# Fitting an antibody to a cyanobacterial PRC-barrel domain

How do you hold on to a small protein whose surface mixes greasy, polar and charged groups? Aromatic rings and valines favor a nonpolar cover, but the lysine and backbone carbonyls among them give up water only at a cost. That is the problem posed by this site on a PRC-barrel domain-containing protein from Nostocales.

Here is the target, possibly one domain of the full protein: MFSIGDYVLNQKTGHLGKVVGYGNSLANNVDITTLRVIVTETANSQKQVFIVEDEVSRWVRWSVV

And here is our starting antibody Fv: VH: EVQLQESGTELVKPGASVKISCKASGYLSEEDVIHWVKQRPEQGLEWIGYIIPFNGETKYNEKFKVKATLTADQSSSTAYMQLNSLTSEDSAVYFCKRANMLEVSADYWGQGTTLTVSS VL: DIELTQSPSSLSASLGGKVTITCKASQDISKYLGWYQHKPGKGPRLLIHYSYKLLPGIPSRFRGSGSGRDYSFSISNLEGGDIATYYCLQTHSGQTFGGGTKLEIK

Here is the predicted structure of the unmutated complex.
Amino acid sequence: MFSIGDYVLNQKTGHLGKVVGYGNSLANNVDITTLRVIVTETANSQKQVFIVEDEVSRWVRWSVV
Amino acid sequence: EVQLQESGTELVKPGASVKISCKASGYLSEEDVIHWVKQRPEQGLEWIGYIIPFNGETKYNEKFKVKATLTADQSSSTAYMQLNSLTSEDSAVYFCKRANMLEVSADYWGQGTTLTVSS
Amino acid sequence: DIELTQSPSSLSASLGGKVTITCKASQDISKYLGWYQHKPGKGPRLLIHYSYKLLPGIPSRFRGSGSGRDYSFSISNLEGGDIATYYCLQTHSGQTFGGGTKLEIK
């Protein structure tokens, strides 16, 4: 579905980032495939870089804007 | 404070070519995209294409793929658009726009370059 | 190439009123659609991306909606500062601007 390096948008949280991998999560006894996304946010004039991991279905491919 | 600076207004004859520059302030990362947009009076805005200066990737509106050539000099943070075989239909204001794949609020427009093609 | 049909081409409305602008794509663009405001003598300003998401600093009286091929943009509580030309922009495959809507307030 997504490749490493793809740009993606989380439809629920609004996070915009770059795919770095896949993962798994156990939610309500169901194994759910997750997407691991590196996100950059600016807070108080400081850039912070972190991973957002969420179910694959919450992400869409982000087109060049 | 100025994010993009375009080259100045051009007055040219039909059949000529012109090269418009767009200099960005600061470093252009792999996520930075330079778009070109044409504005004619009463015609609105038309997207011409983009270039990613970091790697040279381009994409064109099919309508402009013969008319326009997009290039960039990453070391000077400058994008270029060459317009060929000019006609009166090419008379317009041309904007460059800087976007960023990871920051949607990064939406910066140049001041516009007015091109007049007259006999 | 993807075509966008933007309607209407011009509008006239009263201060405090509401206007709605539509944009229809020639194919499914999966919400990859933004809305721009363009005032004379100024550069265009992005108001909305991904069909409905407001850019930071844009008042909530601006709204976007839609999916598939059919998209809508509205401005409530119209102010004199809203006089502009508005454009939809698809970013699904390449980019395409709609034809624009000139808004006048009387």

Numbering runs sequentially along each chain. Antibody residues are marked heavy or light, and unmarked residues are the target's. Every structure and every effect on binding you will meet is computed, not measured.

In the starting model, the heavy chain reaches Tyr7, Lys18 and the tail from Trp62 to Val65. The light chain meets Leu9, Gln11 and the stretch from Val60 to Val64.

## 1. Heavy Leu102Tyr

Relative to the starting design, heavy Leu102Tyr is predicted to bind more weakly. The leucine, in CDR-H3, rests against Tyr7 and Gly17. With tyrosine, no reliable arrangement of the complex emerges, so we can only suspect that the ring is too bulky.

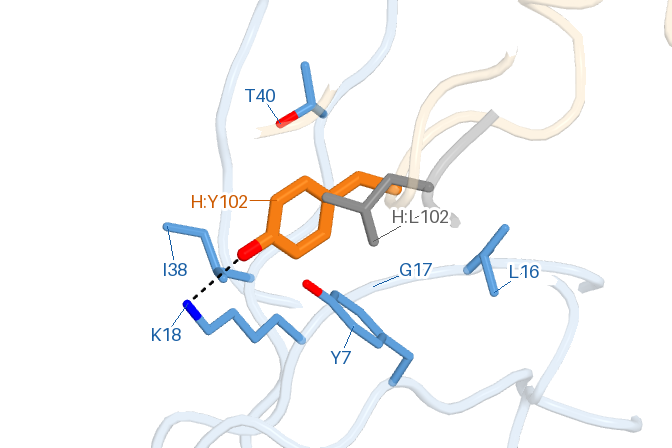
Heavy Leu102Tyr near Tyr7, Gly17 and Lys18, with the old side chain gray, the new one orange and target residues blue. Each close-up shows one of several predicted models, with close polar atoms joined by dashes; the description keeps to bonds found in a majority of the models.

## 2. Heavy Val104Met

All told, the heavy Val104Met mutant is predicted to bind about as well as the start. This CDR-H3 side chain trades Trp62 for Leu16. Heavy Ala99 leaves Val65, and heavy Met101 loses its backbone hydrogen bond to Trp62. Perhaps gain and loss cancel.

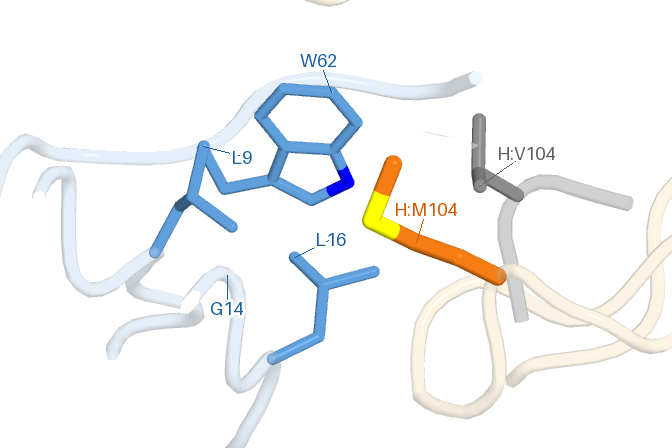
Heavy Val104Met with Leu16 and Trp62.

## 3. Heavy Glu31Val

Following heavy Glu31Val, predicted binding is essentially unaltered. The CDR-H1 glutamate lies against Tyr7 and hydrogen-bonds to it, whereas valine only grazes Leu16.

The antibody shifts, breaking heavy Glu30's salt bridge to Lys18 and pulling heavy Leu102 off Tyr7 and Gly17. In apparent compensation, heavy Tyr27 hydrogen-bonds to Thr42, and heavy Phe54 meets Thr40 and Lys47.

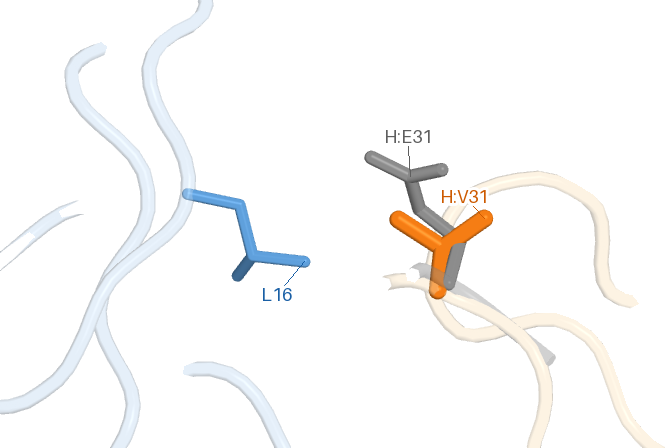
Heavy Glu31Val beside Leu16, with the old binder overlaid on the new pose.

## 4. Light Tyr50Gln

With light Tyr50Gln applied, binding is expected to be maintained. The CDR-L2 tyrosine covers Leu9 and Val60 and hydrogen-bonds to Gln11. Glutamine settles against Trp62 instead, while heavy Leu102 picks up Leu16, which may offset losing the ring.

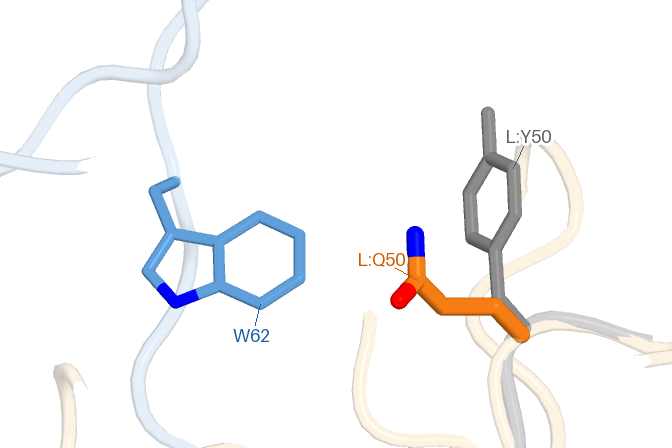
Light Tyr50Gln beside Trp62, with the old binder overlaid on the new pose.

## 5. Heavy Glu103Gln

Predicted affinity after heavy Glu103Gln stands roughly level with that of the start. The CDR-H3 glutamate merely brushes Leu16, and glutamine brushes Leu16 and Thr42. In this pose, the charge seems to contribute little.

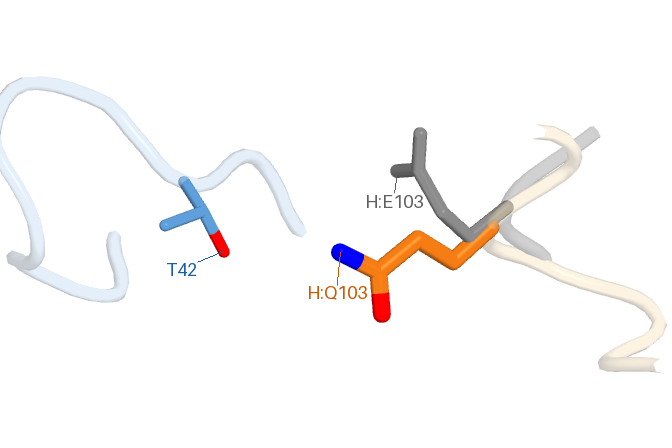
Heavy Glu103Gln near Thr42.

## 6. Heavy Asn100Pro

Relative to the starting design, heavy Asn100Pro is expected to bind less well. The asparagine hardly reaches Val65, yet with proline the complex cannot be placed with confidence. Proline restricts the backbone and removes its amide hydrogen, so it may distort CDR-H3.

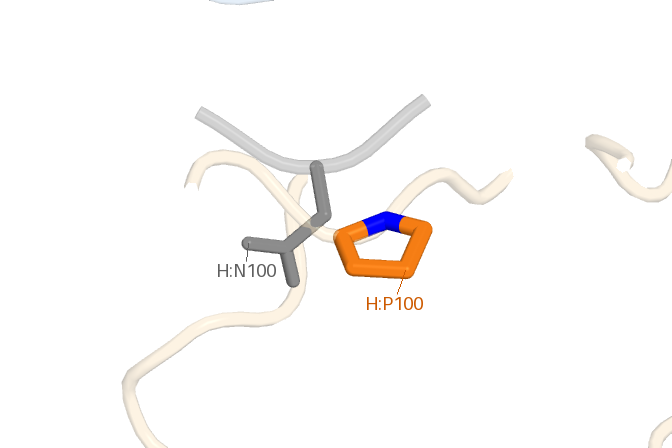
Heavy Asn100Pro, with no target residue close enough to show.

## 7. Light His92Gln

All told, the light His92Gln mutant is expected to bind much like the start. Both side chains only skim Ser63 from CDR-L3, so there is little to gain or lose.

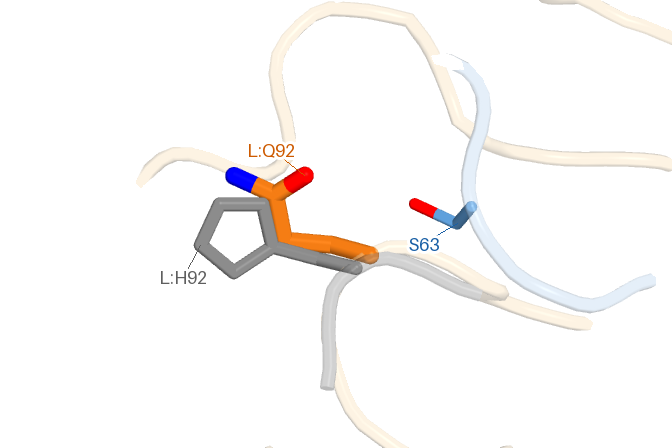
Light His92Gln near Ser63.

## 8. Heavy Leu102Pro

Following heavy Leu102Pro, predicted binding is reduced. Leucine's fit against Tyr7 and Gly17 again gives way to an uncertain complex. Taking tyrosine and proline together, we might infer that this spot needs leucine's shape on a backbone free to adjust.

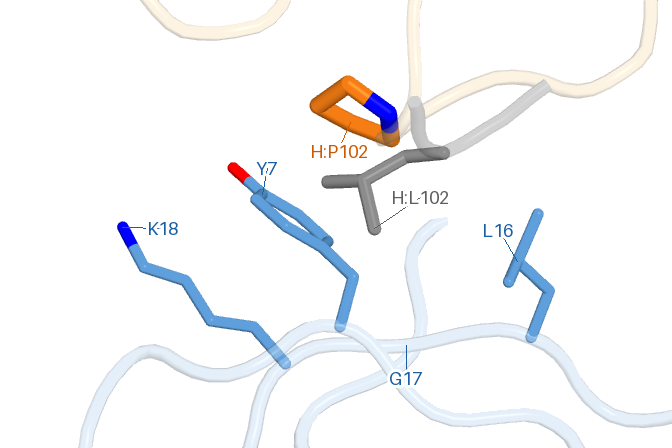
Heavy Leu102Pro with Tyr7, Leu16, Gly17 and Lys18.

## 9. Light Thr91Ser

With light Thr91Ser applied, modelled binding is maintained. This CDR-L3 residue hydrogen-bonds to Ser63 through its backbone, which serine does too. Light Lys53 also moves against Gly14, to no clear benefit. We still have the starting design as our reference.

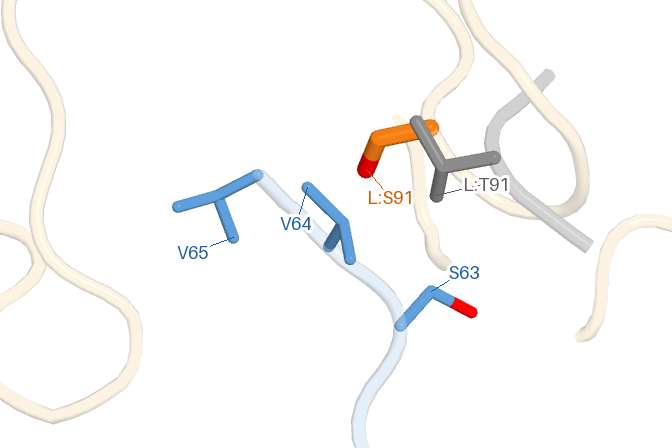
Light Thr91Ser with Ser63, Val64 and Val65.

## 10. Heavy Glu31Asp

Predicted affinity after heavy Glu31Asp stands above that of the start. Aspartate keeps both the hydrogen bond and the close fit to Tyr7, and adds a salt bridge to Lys18. Heavy Leu102 now touches Lys18 too.

The shorter side chain seems to put its carboxylate within reach of both partners, something neither glutamate nor valine achieves. We carry this forward as the best design so far.

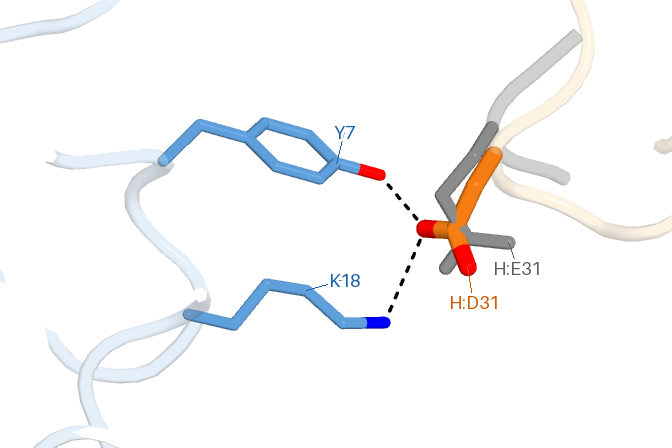
Heavy Glu31Asp with Tyr7 and Lys18.

## 11. Heavy Tyr50Leu

Relative to the best design so far, heavy Tyr50Leu is predicted to bind more weakly. The CDR-H2 tyrosine lies against Val64, but leucine finds no lasting contact, and light Tyr50 lets go of Trp62. Being nonpolar is apparently not enough without the ring's reach.

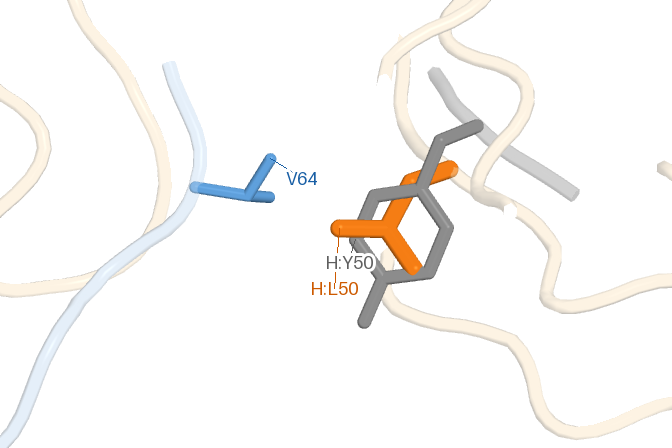
Heavy Tyr50Leu near Val64.

## 12. Light Lys53Leu

All told, the light Lys53Leu mutant is predicted to bind far more strongly than the best design so far. The CDR-L2 lysine only skirts Leu9 and Gly14, while leucine nestles against Gln11 and Gly14. An uncharged side chain is plausibly cheaper to bury here.

Now look at the other chain. Heavy Leu102 and heavy Glu103 close onto Thr40, the leucine adding a backbone-to-backbone hydrogen bond, although heavy Met101 loses its bond to Trp62. Some of the gain may come from this reseating of CDR-H3. We keep the replacement, alongside heavy Asp31.

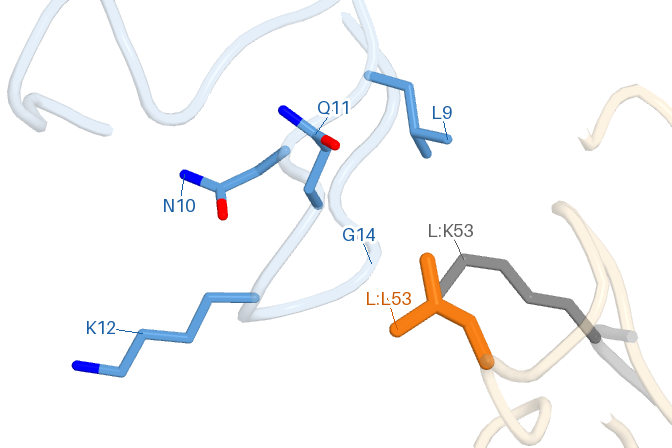
Light Lys53Leu with Leu9, Gln11 and Gly14.

## 13. Light Tyr50Met

Following light Tyr50Met, predicted binding falls far below that of the best design so far. The tyrosine now spans Leu9, Gln11, Val60 and Trp62, whereas methionine just grazes Leu9 and Val60. CDR-H3 releases Thr40, and new contacts with Trp62 and the backbone of Val64 and Val65 do not make up for it.

Why was glutamine tolerated earlier? That design had no grip on Thr40 to lose, so the ring may matter chiefly in supporting the newer arrangement.

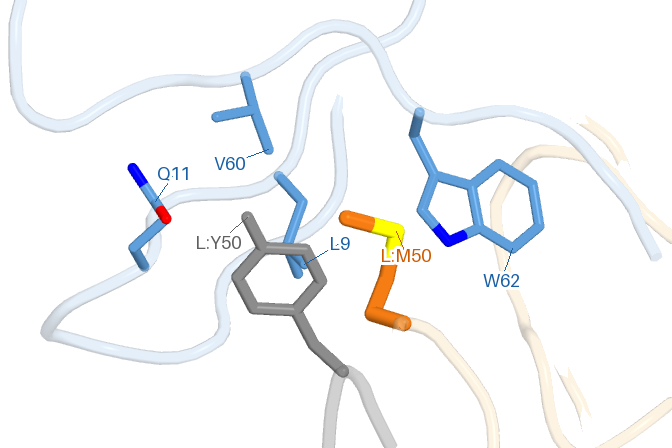
Light Tyr50Met with Leu9, Gln11, Val60 and Trp62.

## 14. Heavy Glu103Leu

With heavy Glu103Leu applied, binding is expected to be much reduced. In the best design so far, the glutamate lies along Thr40 and Glu41 and hydrogen-bonds to both the backbone and side chain of Thr42. Leucine's side chain cannot make such bonds, and only brushes Leu16 and Thr42.

Heavy Leu102 also leaves Thr40, and light His49 leaves Leu9. New light-chain hydrogen bonds to Gln11 and Val64 evidently fall short of compensating.

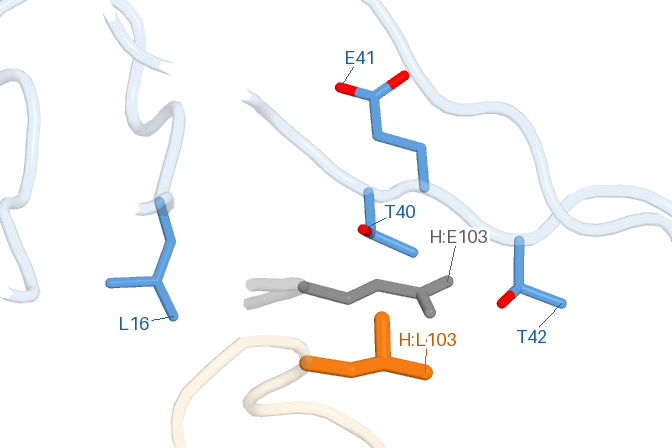
Heavy Glu103Leu with Leu16, Thr40, Glu41 and Thr42.

## 15. Heavy Glu103Gln

Predicted affinity after heavy Glu103Gln stands far below that of the best design so far. Glutamine has nearly glutamate's shape, yet the Thr42 hydrogen bonds vanish, as do the contacts of heavy Leu102 with Thr40 and light His49 with Leu9. Added contacts along the target's tail do not rescue it.

Remember that this same replacement looked neutral in mutant 5. The carboxylate, a stronger hydrogen-bond acceptor than an amide, seems to count only once it engages Thr42.

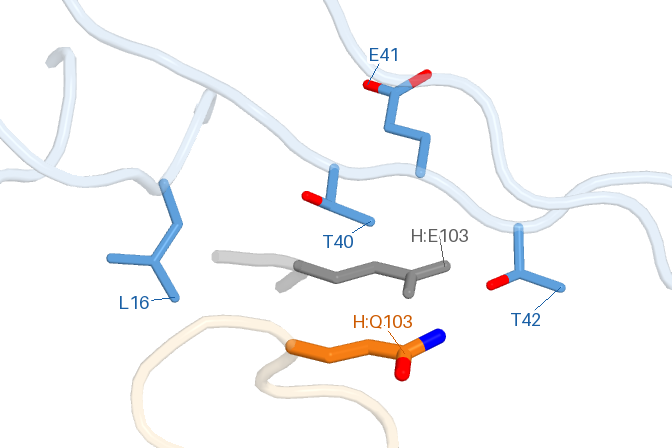
Heavy Glu103Gln with Leu16, Thr40, Glu41 and Thr42.

## 16. Heavy Val104Ala

Relative to the best design so far, heavy Val104Ala is predicted to bind about the same. Both residues sit at the fringe of Gly14 and Leu16, and light His49 slips off Leu9 and Gly14 at no evident cost. As with methionine earlier, size seems to matter little here.

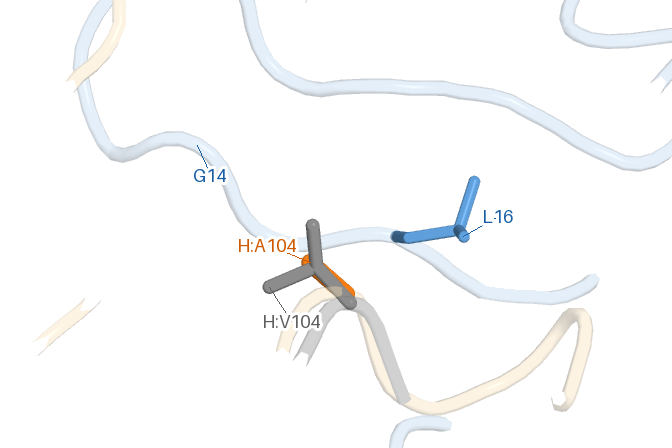
Heavy Val104Ala near Gly14 and Leu16.

## 17. Light Gln95Pro

All told, the light Gln95Pro mutant is predicted to bind more strongly than the best design so far. The CDR-L3 glutamine scarcely reaches Val65, while proline sits snugly against it. That nonpolar fit appears to outweigh losing heavy His35's hydrogen bond to the Val65 backbone and light His49's contact with Gly14. We keep the proline.

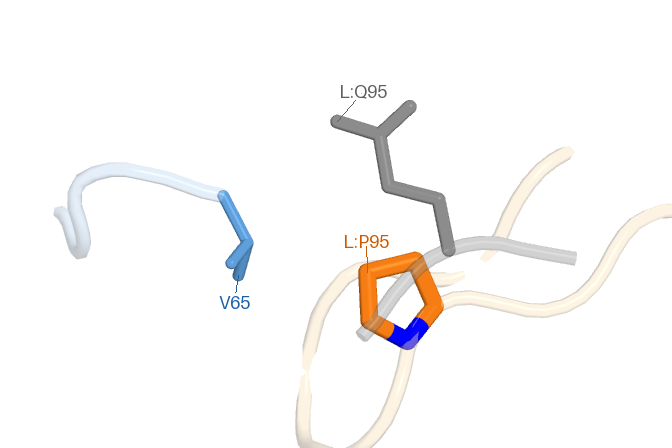
Light Gln95Pro beside Val65.

## What this target wants

The best design overall combines heavy Glu31Asp, light Lys53Leu and light Gln95Pro. It is predicted to bind far better than the start, with a confidently modelled interface.

Here is its sequence: VH: EVQLQESGTELVKPGASVKISCKASGYLSEDDVIHWVKQRPEQGLEWIGYIIPFNGETKYNEKFKVKATLTADQSSSTAYMQLNSLTSEDSAVYFCKRANMLEVSADYWGQGTTLTVSS VL: DIELTQSPSSLSASLGGKVTITCKASQDISKYLGWYQHKPGKGPRLLIHYSYLLLPGIPSRFRGSGSGRDYSFSISNLEGGDIATYYCLQTHSGPTFGGGTKLEIK

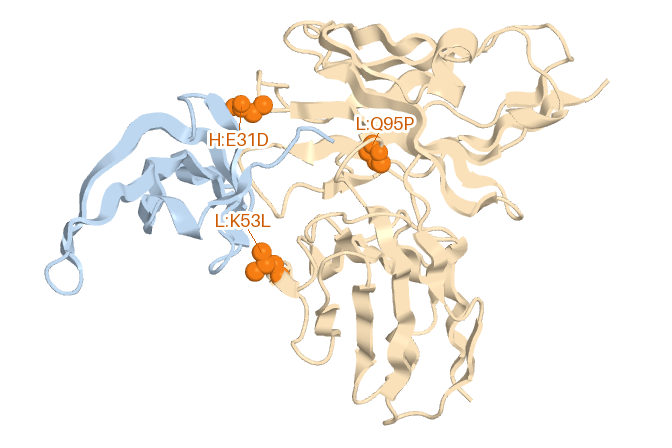
The final complex, with the target pale blue, the antibody pale orange and side chains that differ from the start as orange spheres.

The predictions favor carboxylates at two places: a short one at heavy 31, joining Tyr7 to Lys18 beside heavy Glu30, and a glutamate at heavy 103 for Thr42. Heavy Leu102 lies between these patches, against Gly17, Lys18 and Thr40.

Elsewhere they favor rings and nonpolar side chains. Light Tyr50 and light Leu53 cover the surface around Leu9 and Gln11. Heavy Tyr50 holds Val64 and Val65, with light Pro95 also against Val65. Heavy 104 and light 91 and 92 tolerate the replacements tried.

They argue against proline at heavy 100 or 102, tyrosine at heavy 102, leucine at heavy 50 and lysine at light 53. And once CDR-H3 is seated on Thr40, they warn against giving up either the ring at light 50 or the charge at heavy 103, however dispensable each looks before.